Fitting an antibody to a bacterial nucleotidyl transferase domain

How does an antibody grip a mostly helical surface where acidic, basic and oily side chains lie side by side? Burying a charge costs it its water, so a binder must offer polar partners while still fitting the nonpolar patches. That is the problem posed by this target, a bacterial polymerase nucleotidyl transferase domain-containing protein.

Target: MDVRTVIDGMNRNLKLRFSDYRGVYFFGSRQRGDFQEDSDYDLVFVFDGKPDWRKEDQIRDIVYQHALEYDVIIDGKYYAQDEIEHYRTPFCEIVYKEGKFYGV

Starting antibody Fv: VH: EVQLVESGAEVVKPGASVKMSCKASGYTDTVERMHWIKQTPGQGLEWIGAISTDTDRTSYTQKFKVKATLTSDKSSSTAYMQLSSLTSEDSAVYFCARPDFLQPIGMNYWGQGTSVTVSS VL: DIVMTQSPASLTVSLGQRATISCRASKSVYRSGRSYLHWYQQRPGQPPKLLIYLASKLHSGVPARFNGSGSGTDFTLNIHPVEEEDAATYYCQHSYNRVYTFGSGTKLEIK

Predicted complex (target, then binder):
Amino acid sequence: MDVRTVIDGMNRNLKLRFSDYRGVYFFGSRQRGDFQEDSDYDLVFVFDGKPDWRKEDQIRDIVYQHALEYDVIIDGKYYAQDEIEHYRTPFCEIVYKEGKFYGV
Amino acid sequence: EVQLVESGAEVVKPGASVKMSCKASGYTDTVERMHWIKQTPGQGLEWIGAISTDTDRTSYTQKFKVKATLTSDKSSSTAYMQLSSLTSEDSAVYFCARPDFLQPIGMNYWGQGTSVTVSS
Amino acid sequence: DIVMTQSPASLTVSLGQRATISCRASKSVYRSGRSYLHWYQQRPGQPPKLLIYLASKLHSGVPARFNGSGSGTDFTLNIHPVEEEDAATYYCQHSYNRVYTFGSGTKLEIK
Repeated sequence: MDVRTVIDGMNRNLKLRFSDYRGVYFFGSRQRGDFQEDSDYDLVFVFDGKPDWRKEDQIRDIVYQHALEYDVIIDGKYYAQDEIEHYRTPFCEIVYKEGKFYGV
Repeated sequence: EVQLVESGAEVVKPGASVKMSCKASGYTDTVERMHWIKQTPGQGLEWIGAISTDTDRTSYTQKFKVKATLTSDKSSSTAYMQLSSLTSEDSAVYFCARPDFLQPIGMNYWGQGTSVTVSS
Repeated sequence: DIVMTQSPASLTVSLGQRATISCRASKSVYRSGRSYLHWYQQRPGQPPKLLIYLASKLHSGVPARFNGSGSGTDFTLNIHPVEEEDAATYYCQHSYNRVYTFGSGTKLEIK
């Protein structure tokens, strides 16, 4: 499955439901090309502010339904734009520096 | 809000095909699946399959891969299921169902059911 | 396909008492902190209605006397206190992958 096709549909759906959605970083083994057939898509979904638990549940539901539609497994994480750009954790730094960003 | 209206009852002969419809109203164009479920008298619910109204991608239970064909028409917000090579075992009520736009886990909206009777 | 086994097939419970319904999946339906197991209620002559999703979350408008629990492969629906309108057939269903399946159903009667 073309990764751009999966991401474009998901970006469209998330933008429709959340006006503060900014896009997604794609990283990990599938982005690098060293993945196994059943490897997850490692995605970091970016918002203006960090989603609270209720909003995160809604986002996870949408991402899950989209993953079923494209027959892929998505390992998704949810961050505020500030957290990624200011390297709040070592993980955020890796995502920002090594991930490929697909914006809305 | 969201309503699913299914086509009317069908009485058909063995060996024939039947095509039923499920028209949705009151929802926005999203990446949600329309599901189809069989219920025979005195027995439980059997999930048949689902179709994405956005991509037309389908999935089926193994039992129904040959029996059922799911299609959709986005312009009319209508999903279709065709059952082929009908036998008496296909006599049942058939439901369409889908998740909610804001909580797309589980099947929140159900049609009223289409009764199919296969008689010789 | 994942097989969902429900027990009992039927039960009769007095008003105000507890009804307990079990569901077991042939494979784990757990992924990333969530069990993709849902419960439905079907009253005679009506389509099914979603009660509980993701094992334990109440669908909007469902009374708190309905309680779902379990994880992975073994799940339970409890109804306490049982009320007259709870007479129905209850189904578990998984959405772990693209191919869903329902349990065989449990008919609850009130005496």

Nothing here is measured in a lab: structures and outcomes alike are computer predictions. H: and L: mark the antibody's heavy and light chains, and unprefixed residues belong to the target. Numbering runs sequentially along each chain. Each step edits the current lead, the best design so far.

Step 1. H:Asp54 forms a salt bridge with Arg12, while L:Arg98 hydrogen-bonds to the backbone of Leu68 and Glu69 and rests against Asp71. With H:D54F and L:R98K, is binding tightened or loosened?

Prediction: Tightened, and this becomes the current lead. H:Phe54 lies against Gly9, and L:Lys98 forms a salt bridge with Asp71. Glycine may leave room for a ring to approach the helix, but either edit could supply the gain.

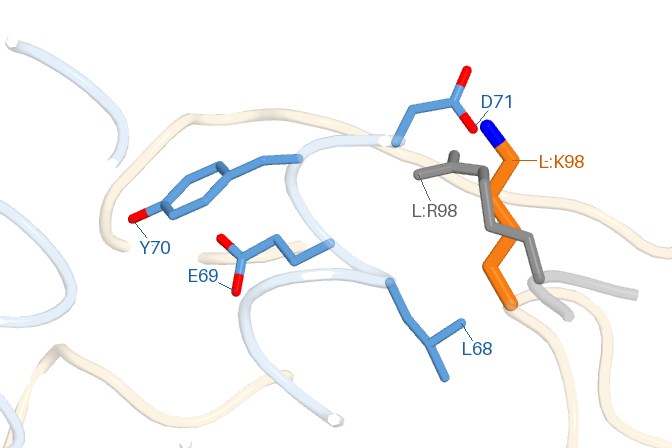
L:R98K near Leu68, Glu69, Tyr70 and Asp71, with the old side chain gray, the new one orange and target residues blue. Dashes in these pictures mark polar contacts in a single prediction; the description keeps to bonds found in a majority of the models.

Step 2. H:Leu102, in CDR-H3, has no lasting target contact. Does H:L102Y strengthen the antibody's hold?

Prediction: No, binding stays roughly where it was, and the edit is dropped. The tyrosine only grazes Gln58, probably too lightly to matter.

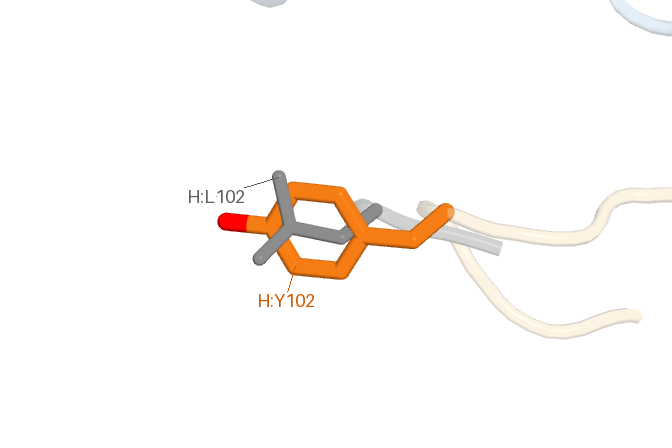
H:L102Y, with no target residue close enough to draw.

Step 3. H:Asp100, in the same loop, just brushes Arg17. Does H:D100E make a better or a worse binder?

Prediction: A far worse one, so aspartate stays. The variant cannot be placed reliably, leaving no contacts to explain the loss. Since charge is unchanged, the extra length may disturb the loop.

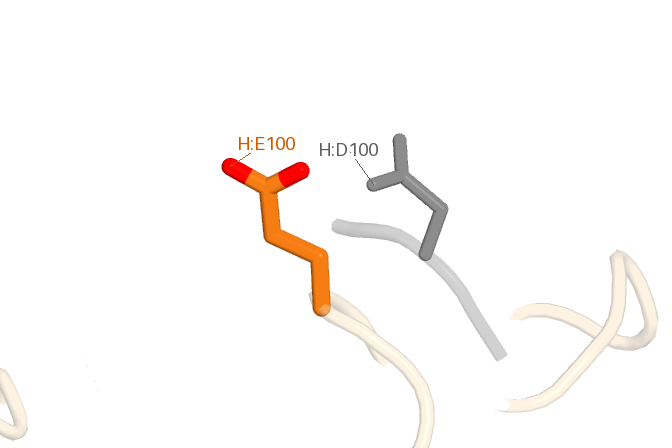
H:D100E, with no target residue within drawing range.

Step 4. H:Phe54 in CDR-H2 covers Gly9, and L:Ser32 in CDR-L1 grazes Arg60. Do H:F54W and L:S32E improve recognition?

Prediction: No, recognition worsens, and neither is kept. The tryptophan meets Thr5 instead, and the glutamate finds no stable partner. The larger ring may fit poorly over Gly9, or the unpaired charge may be costly.

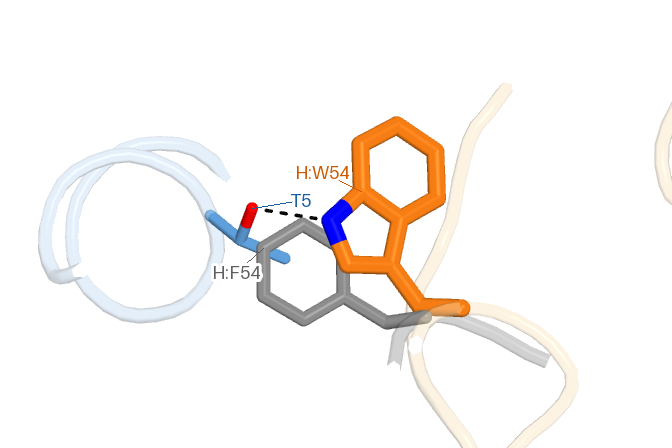
H:F54W beside Thr5, with the old binder overlaid on the new pose.

Step 5. L:Ser95, in CDR-L3, lightly touches Tyr64, Gln65 and Leu68. Would the L:S95R variant outcompete the current lead?

Prediction: No, plausibly it would lose by a wide margin, so serine stays. No trustworthy bound arrangement emerges. Crowding by the long, charged arginine is a reasonable guess.

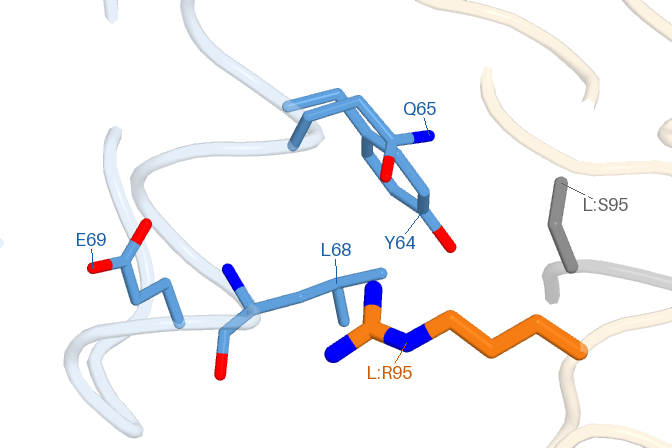
L:S95R overlaid on the earlier pose, near Tyr64, Gln65, Leu68 and Glu69.

Step 6. H:Arg57 in CDR-H2 lies against Met1 and Tyr70 and hydrogen-bonds to the Glu69 backbone. L:Arg31 in CDR-L1 rests on Tyr64 and hydrogen-bonds to it. With H:R57H and L:R31Y, is binding tightened or loosened?

Prediction: Loosened, by the look of it, so both arginines stay. The modelled complex is too uncertain to show why, though either site may need arginine's reach or charge.

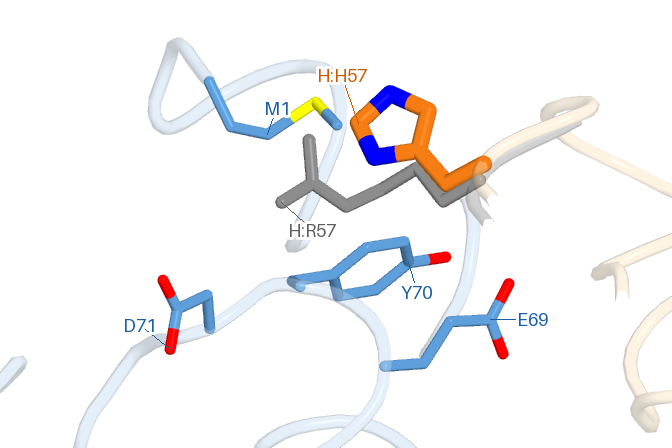
H:R57H overlaid on the earlier pose, near Met1, Glu69, Tyr70 and Asp71.

Step 7. L:Leu54, in CDR-L2, scarcely reaches Asp61. Does L:L54R strengthen the antibody's hold?

Prediction: Yes, it strengthens binding and joins the current lead. The arginine forms salt bridges with Asp57 and Asp61, which sit a helical turn apart. A long, positive side chain likely suits this acidic pair better than an oily one.

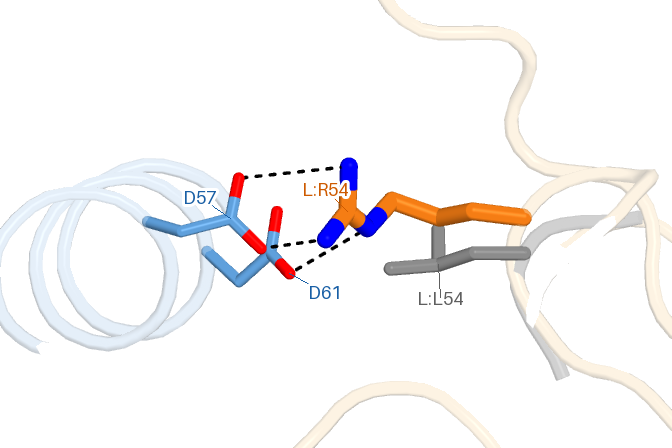
L:L54R beside Asp57 and Asp61.

Step 8. L:Lys98, in CDR-L3, lies against Asp71 and pairs with its charge. Does L:K98V make a better or a worse binder?

Prediction: A worse binder, so lysine stays. Valine touches Leu68, but the salt bridge is gone, and H:Phe54 leaves Gly9. A small nonpolar contact apparently cannot replace the charge pair.

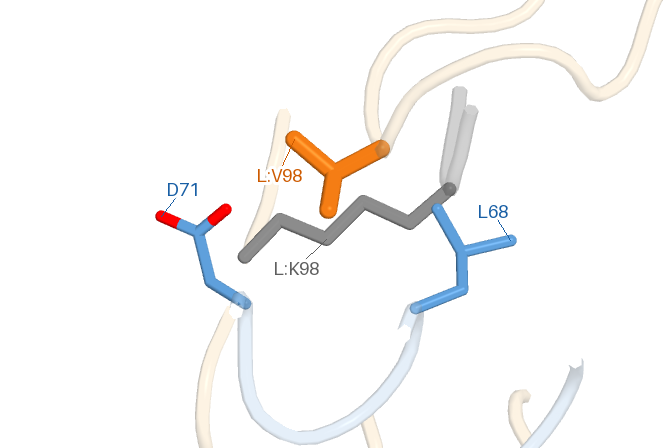
L:K98V beside Leu68 and Asp71.

Step 9. H:Glu32 in CDR-H1 brushes Arg17. L:Arg34 in CDR-L1 forms salt bridges with Asp57 and Asp61, despite lying against the like-charged Arg60. Do H:E32L and L:R34S improve recognition?

Prediction: No, recognition worsens, and both are dropped. Neither new residue keeps a target contact. Losing the bridges to the acidic pair is a likely cause, although the heavy-chain edit may contribute.

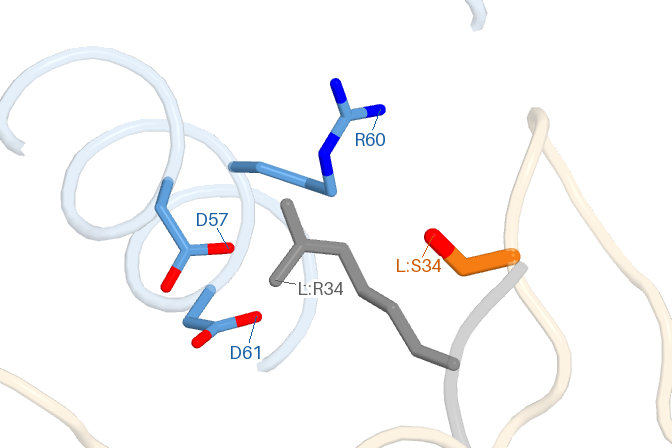
L:R34S near Asp57, Arg60 and Asp61.

Step 10. H:Val31 in CDR-H1 has no persistent contact, while H:Ile105 in CDR-H3 rests against Asp61 and Gln65. Would a variant with H:V31I and H:I105S outcompete the current lead?

Prediction: Yes, plausibly it would, and both edits carry forward. H:Ile31 nestles among Asn13, His66, Glu69 and Tyr70, with a backbone hydrogen bond to Asn13. H:Ser105 hydrogen-bonds to Asp61, and H:Asp29 gains a salt bridge and a backbone hydrogen bond with Arg12. Fuller packing and a polar partner for Asp61 may both help, but their shares cannot be separated.

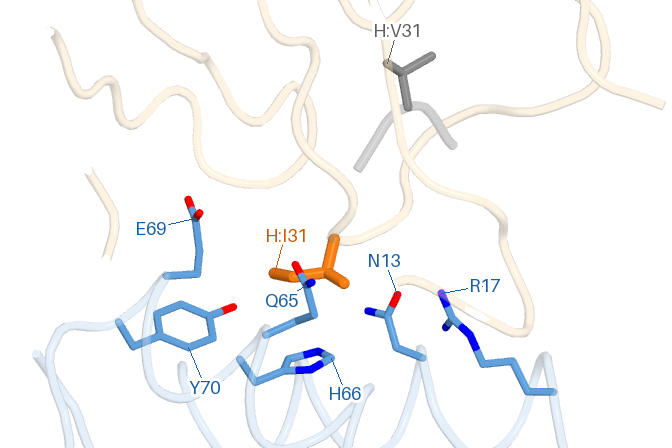
H:V31I among Asn13, Arg17, Gln65, His66, Glu69 and Tyr70, with the old binder overlaid on the new pose.

Step 11. H:Glu32 now forms a salt bridge with Arg17. H:Thr55 in CDR-H2 hydrogen-bonds to Glu69 and lies against it and Tyr70. With H:E32Q and H:T55I, is binding tightened or loosened?

Prediction: Greatly loosened, so the current lead stands. Glutamine loses Arg17, while isoleucine touches Met1, Glu69 and Tyr70 but lacks threonine's hydroxyl. Taking partners from charged target residues probably outweighs the added packing.

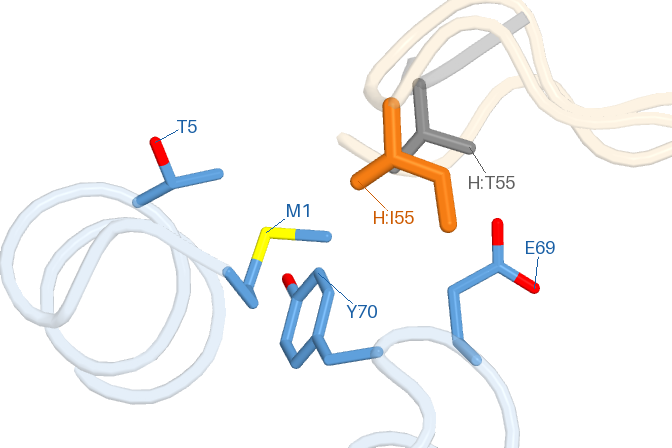
H:T55I near Met1, Thr5, Glu69 and Tyr70, with the old binder overlaid on the new pose.

Step 12. H:Arg57 now touches Met1, bonds to the Glu69 backbone and pairs with Asp71. L:Tyr36 in CDR-L1 rests on Tyr64. Do H:R57H and L:Y36W strengthen the hold?

Prediction: No, binding gets much weaker, and neither is kept. Histidine retains only Met1, while tryptophan meets Asp61 and Tyr64. Together with step 6, this casts suspicion on losing the arginine, though neither step tests that edit alone.

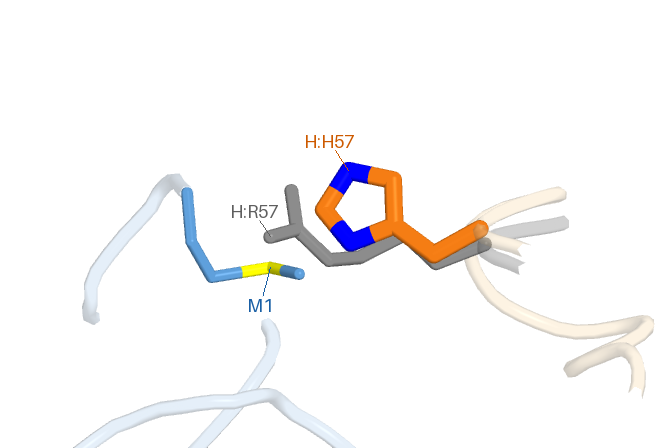
H:R57H beside Met1, with the old binder overlaid on the new pose.

Step 13. In the current lead, H:Leu102 lies against Arg17. In this setting, does H:L102Y make a better or a worse binder?

Prediction: Neither; it stays comparable, and leucine remains. Tyrosine also lies against Arg17, suggesting that either side chain offers enough surface there.

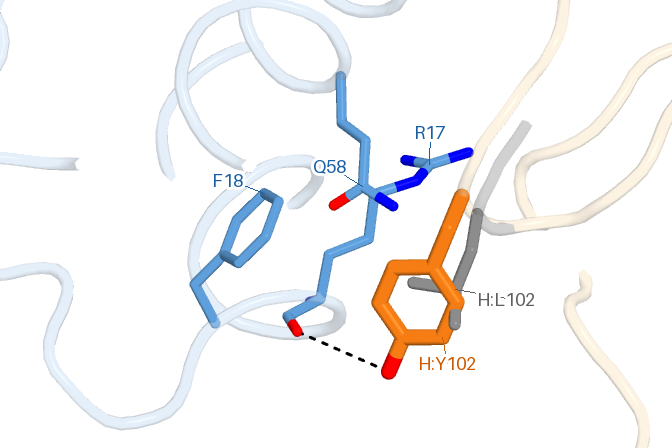
H:L102Y near Arg17, Phe18 and Gln58.

Step 14. H:Leu102 contacts Arg17, and its neighbour H:Gln103 skims Asp61. Do H:L102Y and H:Q103H together improve recognition?

Prediction: No, recognition is about the same, and the pair is set aside. Tyrosine reaches Arg17, Phe18 and Gln58, while histidine touches Asp57 and Gln58 and hydrogen-bonds to Asp61. However, CDR-H1 loses backbone hydrogen bonds to Arg12 and Asn13, which may offset these gains.

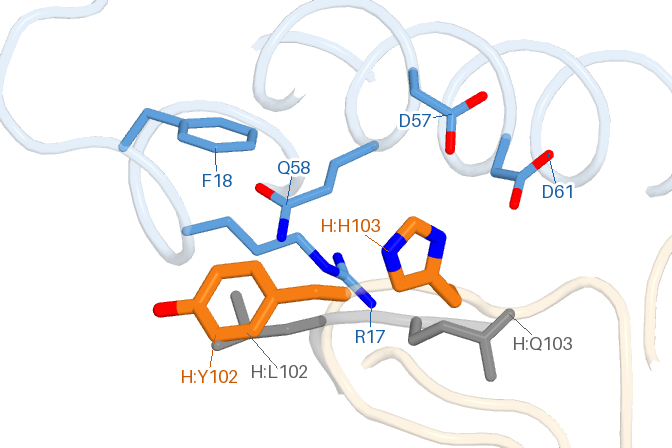
H:L102Y and H:Q103H near Arg17, Phe18, Asp57, Gln58 and Asp61.

Step 15. H:Phe101 in CDR-H3 presses against Leu16 and Arg17, with a backbone hydrogen bond to the latter. H:Gln103 still skims Asp61. Would a variant with H:F101M and H:Q103N outcompete the current lead?

Prediction: No, plausibly it would lose heavily, and it is discarded. Methionine sits against Gln65 and His66 instead, while asparagine hydrogen-bonds to Arg17. This change of partners suggests a less favorable seating of the loop, which either edit could cause.

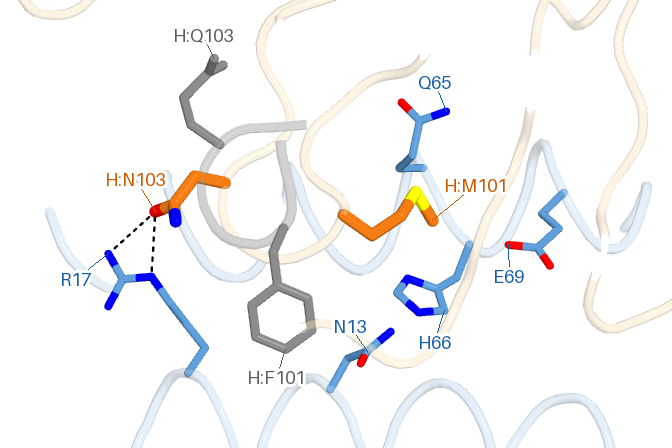
H:F101M and H:Q103N near Asn13, Arg17, Gln65, His66 and Glu69, with the old binder overlaid on the new pose.

Step 16. H:Ser52 in CDR-H2 grazes Glu69, and H:Phe101 covers Leu16 and Arg17. With H:S52K and H:F101P, is binding tightened or loosened?

Prediction: Loosened, so neither edit is kept. Lysine forms a salt bridge with Glu69, and proline keeps the Arg17 contacts but misses Leu16. Losing the ring may cost more than the bridge earns, though the bulkier lysine could also be responsible.

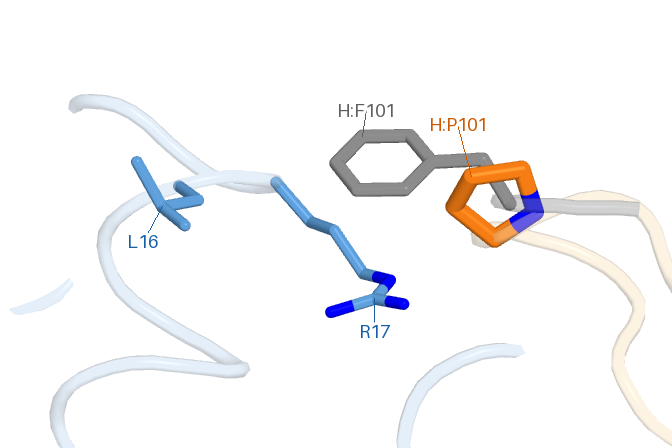
H:F101P beside Leu16 and Arg17.

The best design overall comes from step 10 and carries H:V31I, H:D54F, H:I105S, L:L54R and L:R98K. It is predicted to bind far better than the start, with moderate confidence in the modelled interface.

Final design: VH: EVQLVESGAEVVKPGASVKMSCKASGYTDTIERMHWIKQTPGQGLEWIGAISTFTDRTSYTQKFKVKATLTSDKSSSTAYMQLSSLTSEDSAVYFCARPDFLQPSGMNYWGQGTSVTVSS VL: DIVMTQSPASLTVSLGQRATISCRASKSVYRSGRSYLHWYQQRPGQPPKLLIYRASKLHSGVPARFNGSGSGTDFTLNIHPVEEEDAATYYCQHSYNKVYTFGSGTKLEIK

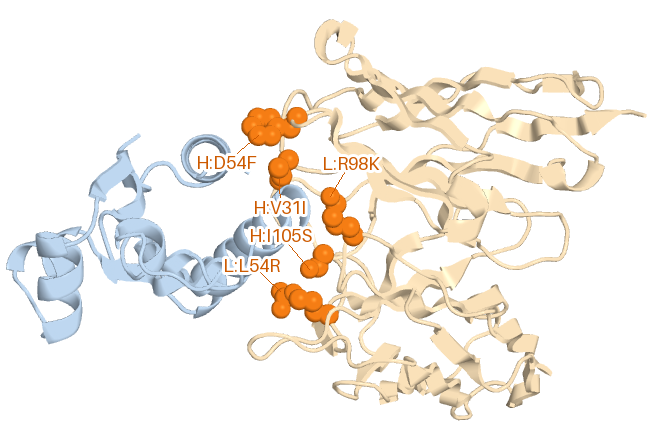
The whole final complex, with the target pale blue, the binder pale orange and side chains that differ from the start as orange spheres.

What does this target want from a binder? The predictions favor long, positive side chains facing its aspartates: L:Arg34 and L:Arg54 at Asp57 and Asp61, and L:Lys98 and H:Arg57 at Asp71. The evidence is clearest for L:Arg54 and L:Lys98, where single edits isolate the effect.

From paired edits, the predictions more tentatively favor fitted nonpolar groups: H:Ile31 near His66 and Tyr70, H:Phe54 over Gly9, and H:Phe101 on Leu16 and Arg17. They also favor small hydroxyl donors, H:Thr55 for Glu69 and H:Ser105 for Asp61, and the acidic H:Glu32 opposite Arg17. In the final model, H:Asp29 pairs with Arg12, H:Pro104 rests on the helix around Ile62, and L:Arg31 and L:Tyr36 contact Tyr64.

The predictions argue against lengthening H:Asp100 to glutamate, putting arginine in place of L:Ser95, or trading established charge pairs for nonpolar contact. Extra aromatic bulk at H:Leu102 and H:Gln103 brings no expected gain, so judge each new contact alongside what the rest of the interface gives up.